The target is a DUF2294 family protein from a Solirubrobacterales bacterium.

Target sequence: MRVQPDPESGFSPGSHDTRGHSSSPLLEISNATVRLYKAAFGRGPTHARARFAGPDTLVVLLQDTLTVSERRLVEVGEHERLRAHRLLLHQTVETEIRAIIEQTLGRSITSLICGLDPQRDIAVEVAVLAPATHAEPEVLTPQQAGPPQG

Starting nanobody, numbered sequentially along the chain: EVQLQASGGGFVQPGGSLRLSCAASGYTISTRMMGWFRQAPGKEREFVSAIKGRDGSTTYYADSVKGRFTISRDNSKNTVYLQMNSLRAEDTATYYCAPVYGELFFRNAEIIGYWGQGTQVTVSS

All structures and binding changes described here are computed predictions, not laboratory measurements.

## Variant 1: Y101T, F105Y

Variant Y101T/F105Y is predicted to be strongly affinity-lowering relative to the starting design, the initial reference. In that design's CDR3, Y101 hydrogen-bonds to target E28 and lies against target A32, A99, I100 and Q103, while F105 covers target L36 and I100. Threonine probably cannot span the first patch, and tyrosine brings a hydroxyl to the nonpolar second. The variant has no reliable pose, and either swap could be responsible.

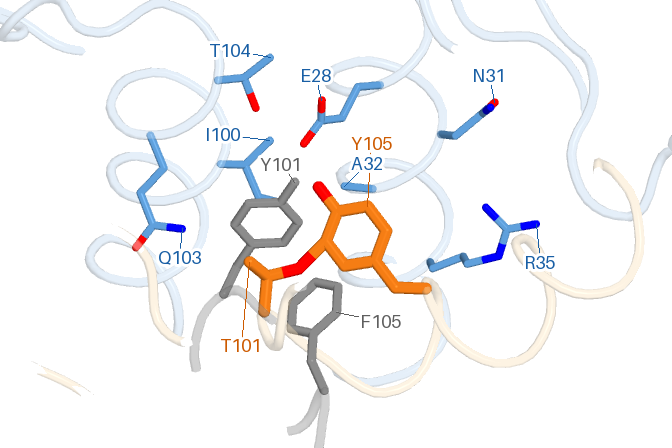
Y101T and F105Y overlaid on the reference pose near target E28, I100 and Q103, with old side chains gray, new ones orange and target residues blue. In every panel, a dashed line is a polar contact in that particular model; the text follows the consensus of the predictions, so the two can differ.

## Variant 2: E103Y, F105Y, I112E, Y114S

With E103Y, F105Y, I112E and Y114S, the complex is expected to form far less readily. Binder E103 and I112 only graze target E96 and R35, respectively, while Y114 rests on target H21. Losing that ring or making position 105 more polar may contribute, but no dependable binding geometry emerges.

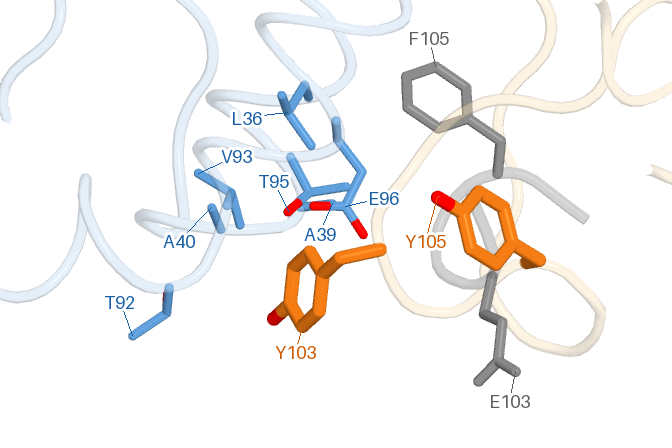
F105Y and E103Y overlaid on the reference pose near target L36, V93 and E96.

## Variant 3: L104W, I111W

It would seem that L104W and I111W leave predicted affinity much lower. Binder L104 brushes target L36 and V93, and I111 fits against target R35 and A39. Two indole rings may be too bulky here, although the variant cannot be placed well enough to show a clash.

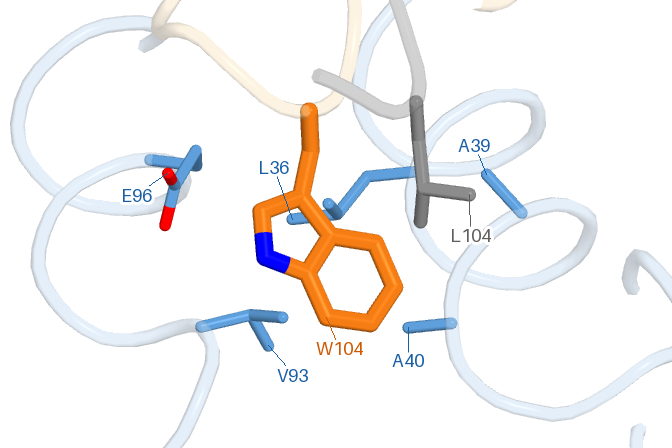
L104W beside target L36, V93 and E96.

## Variant 4: E110Y, I111V

The E110Y/I111V variant is modelled as binding far less tightly than the reference, and its position on the target is uncertain. Tyrosine removes a negative charge at the fringe of target R35, while valine shortens the side chain meeting target R35 and A39. Both could loosen the hold on this helix.

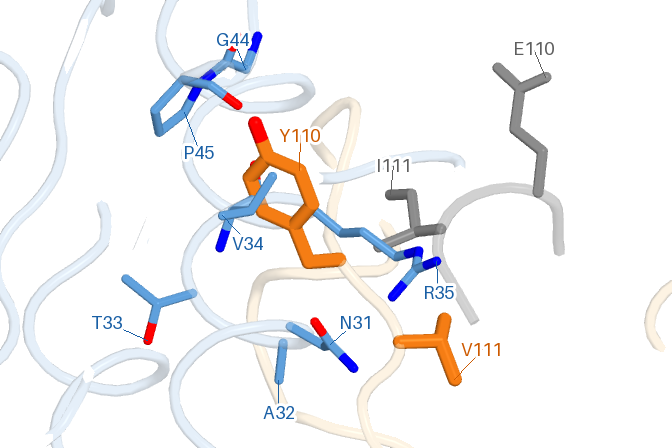
I111V and E110Y overlaid on the reference pose near target A32 and R35.

## Variant 5: Y27K, R32L, F105Q, G113F

Variant Y27K/R32L/F105Q/G113F is computed to be strongly affinity-lowering and yields no trustworthy pose. Binder R32, in CDR1, forms a salt bridge with target E28 and a hydrogen bond to the backbone of target Q103; a leucine side chain can make neither. Glutamine also replaces the hydrophobic ring at 105, and phenylalanine adds bulk near target R35. Any of these may matter, while binder Y27 has no persistent contact to lose.

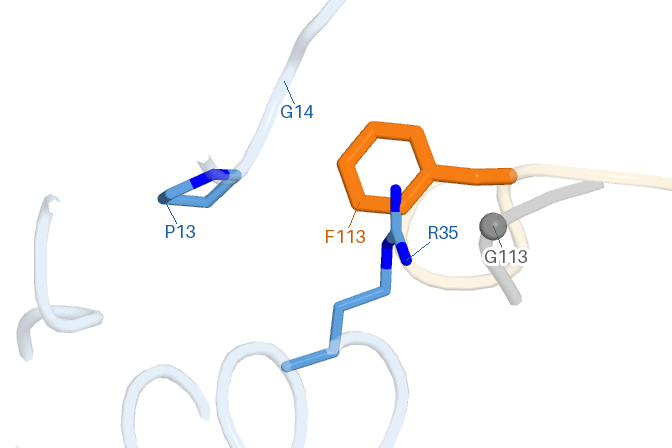
G113F overlaid on the reference pose near target P13, G14 and R35.

## Variant 6: G56P, E103P

With G56P and E103P, the complex is predicted to form more readily, and this variant becomes the reference. Local contacts do not explain the gain: binder position 56 still has no stable partner, and 103 still only skims target E96. The pose moves, however, adding hydrogen bonds from binder T31 to the target Q103 backbone and from the binder L104 backbone to target E96. Proline may restrain the loops in a useful shape.

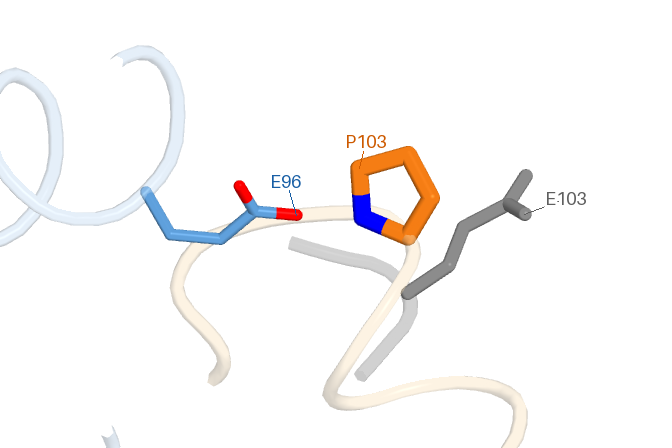
E103P beside target E96.

## Variant 7: Y101G, Y114L

Y101G and Y114L appear to leave computed affinity far lower, with no settled pose. Glycine removes both the hydrogen bond to target E28 and the ring lying across target A32, A99, I100 and Q103. Binder Y114 has no lasting contact in this reference, so Y101G is the likelier cause, though it is not tested alone.

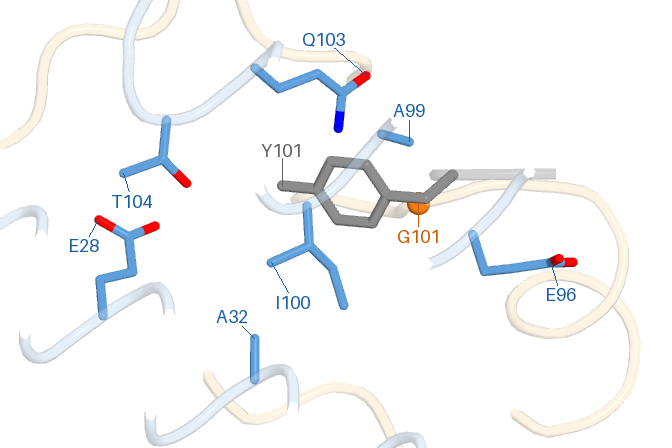
Y101G among target E28, A32, A99, I100 and Q103.

## Variant 8: F105W, I111L

The F105W/I111L variant is expected to bind more tightly than the reference, and both swaps carry forward. Binder position 105 trades contact with target L36 for I100 while keeping E96, and position 111 now reaches target R35 as well as A39. The broader ring and differently branched aliphatic chain may fit these helices better. As the pose adjusts, the binder M33 backbone gains a hydrogen bond to target Q103, those from the binder V100 and L104 backbones disappear, and Y101 leaves target A32.

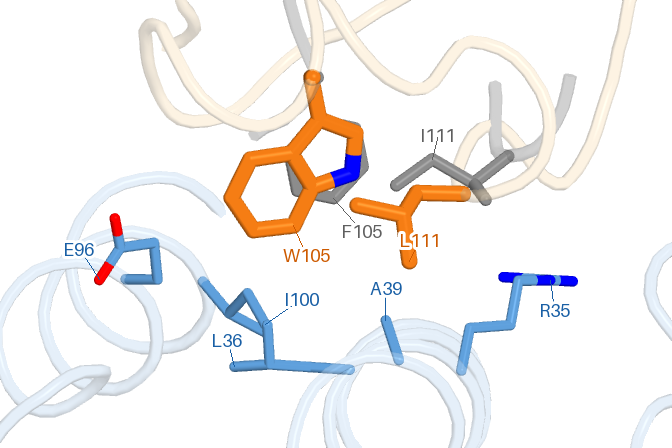
F105W and I111L with target R35, L36, A39, E96 and I100.

## Variant 9: R32Y, R54T, Y101F, L111D

Variant R32Y/R54T/Y101F/L111D is predicted to be strongly affinity-lowering and cannot be positioned reliably. Target E28 loses both polar partners, the charge of binder R32 and the hydroxyl of Y101. The swaps also replace the arginine bonded to the target G106 backbone and put a carboxylate where leucine meets target R35 and A39. Each is a plausible cost.

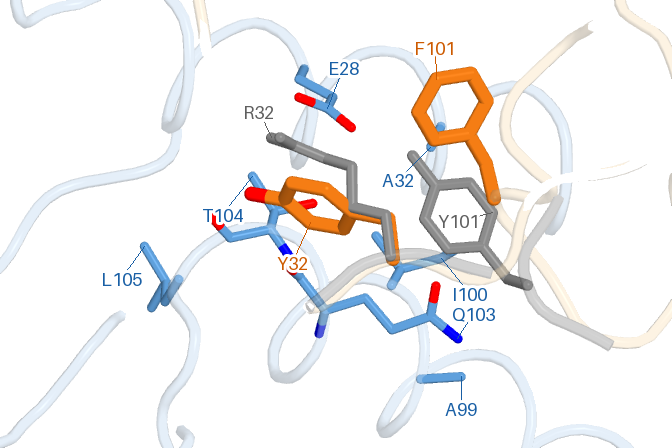
Y101F and R32Y overlaid on the reference pose near target E28, I100 and Q103.

## Variant 10: R32F, P103E, W105F, L111I

With R32F, P103E, W105F and L111I, the modelled complex forms far less readily. Phenylalanine at 32 still touches target Q103 but gives up the salt bridge to target E28. The other swaps restore starting residues: F105 moves from target E96 and I100 to L36, A39, A40 and V93, while the binder backbone at 103 and 111 bonds to target E96 and R35, respectively. These new contacts apparently do not make up for the losses.

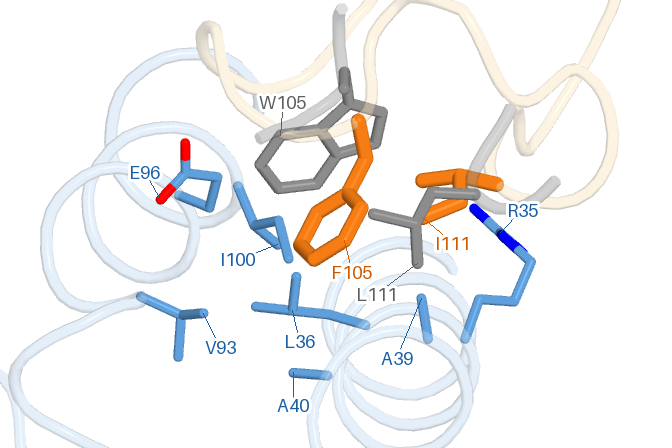
W105F and L111I with target R35, L36, A39, E96 and I100.

## Variant 11: M33I, K52D, F106M, A109P

It would seem that M33I, K52D, F106M and A109P leave predicted affinity higher, and all four enter the reference. Binder I33 keeps the backbone hydrogen bond to target Q103 and now also nestles against that residue. The other three positions make no consistent contact before or after. In the shifted pose, binder Y101 regains target A32 and adds a backbone bond to target Q103, while R54 loses its bond to target G106. A closer fit around target Q103 may explain the gain, but no swap is isolated.

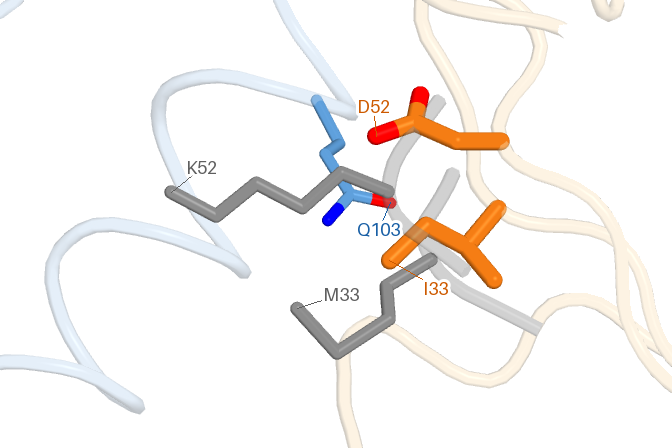
M33I and K52D with target Q103.

## Variant 12: I112V, G113A

The I112V/G113A variant is computed to bind less tightly than the reference. Valine picks up a glancing contact with target R35, and alanine keeps the one glycine has. The pose shifts, and binder E1 parts from target G20. The loop may need glycine's flexibility, though the contacts alone say little.

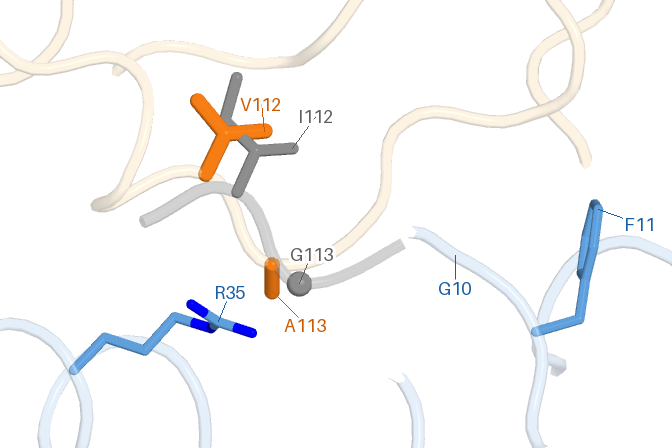
G113A and I112V near target G10, F11 and R35.

## Variant 13: I33E, D52S

Variant I33E/D52S is predicted to be strongly affinity-lowering. Glutamate retains the backbone bond to target Q103 but loses isoleucine's packing, while binder position 52 remains without a regular partner. The binder Y101 backbone bond to target Q103 also goes, as does the E1 contact with target G20. A charged side chain at 33 may disturb the fit around the target glutamine.

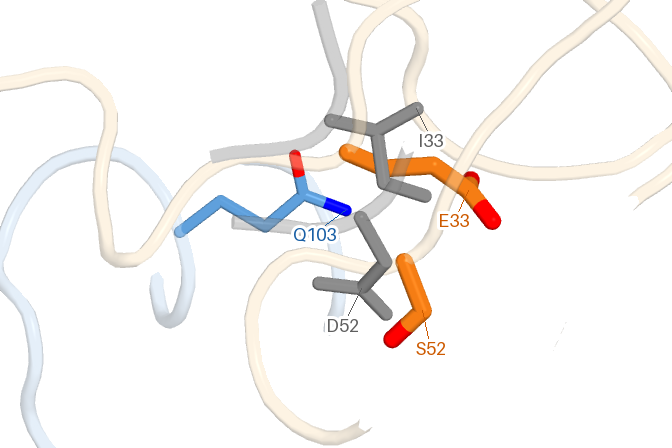
I33E and D52S with target Q103.

## Variant 14: R32A, W105F

With R32A and W105F, the complex is expected to form much less readily. Alanine keeps contact with target Q103 but cannot pair with target E28, and phenylalanine holds target E96 without I100. Binder E1 and T31 lose their contacts too. The altered pose adds a salt bridge from binder R54 to target E102 and backbone bonds from binder L104 and L111, which seem insufficient to compensate.

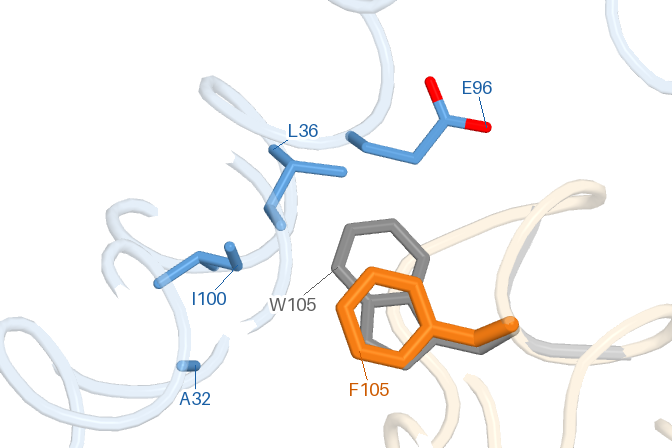
W105F near target L36, E96 and I100, with the reference binder overlaid on the new pose.

## Variant 15: R32A, D52K, W105F, M106F

R32A, D52K, W105F and M106F appear to leave modelled affinity far lower, and the binder adopts a different pose. The salt bridge to target E28 and the ring contact from position 105 to target I100 are again lost. Binder positions 52 and 106 have no sustained contacts in either design, and variant 14 suggests that the other two swaps suffice for a large drop.

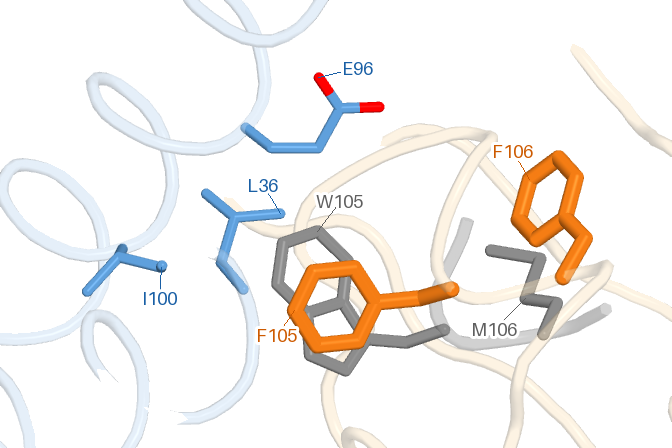
W105F and M106F near target L36, E96 and I100.

## Final design and target preferences

Variant 11 is the best overall, with predicted binding far better than the start and a confidently modelled interface. It carries M33I, K52D, G56P, E103P, F105W, F106M, A109P and I111L.

Final sequence: EVQLQASGGGFVQPGGSLRLSCAASGYTISTRIMGWFRQAPGKEREFVSAIDGRDPSTTYYADSVKGRFTISRDNSKNTVYLQMNSLRAEDTATYYCAPVYGPLWMRNPELIGYWGQGTQVTVSS

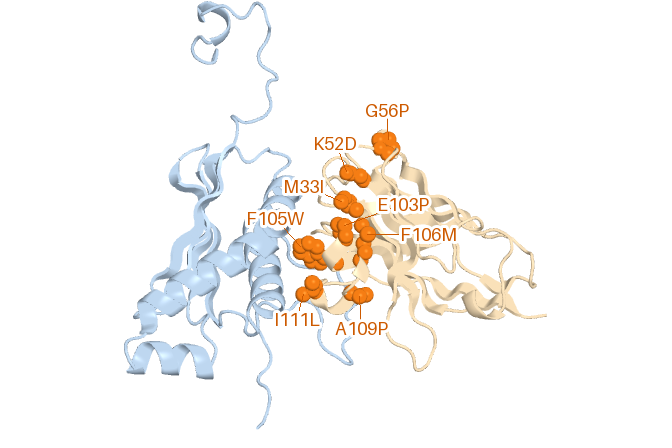
The final complex, with the target pale blue, the binder pale orange and side chains that differ from the start as orange spheres.

Because swaps always come in groups, preferences at single positions are inferences. The predictions favor arginine at binder 32 and tyrosine at 101, which together engage target E28. Target Q103 is surrounded by binder residues 31 to 33, R54 and Y101, with hydrophobic isoleucine favored at 33. Tryptophan at binder 105 suits target E96 and I100, and a medium-sized aliphatic residue at 111, such as leucine, suits target R35 and A39. Prolines at binder 56 and 103 and glycine at 113 may support the loop shapes.

The predictions argue against replacing binder R32 or Y101, placing acidic residues at 33 or 111, using tyrosine or glutamine at 105, and putting tryptophan at both 104 and 111.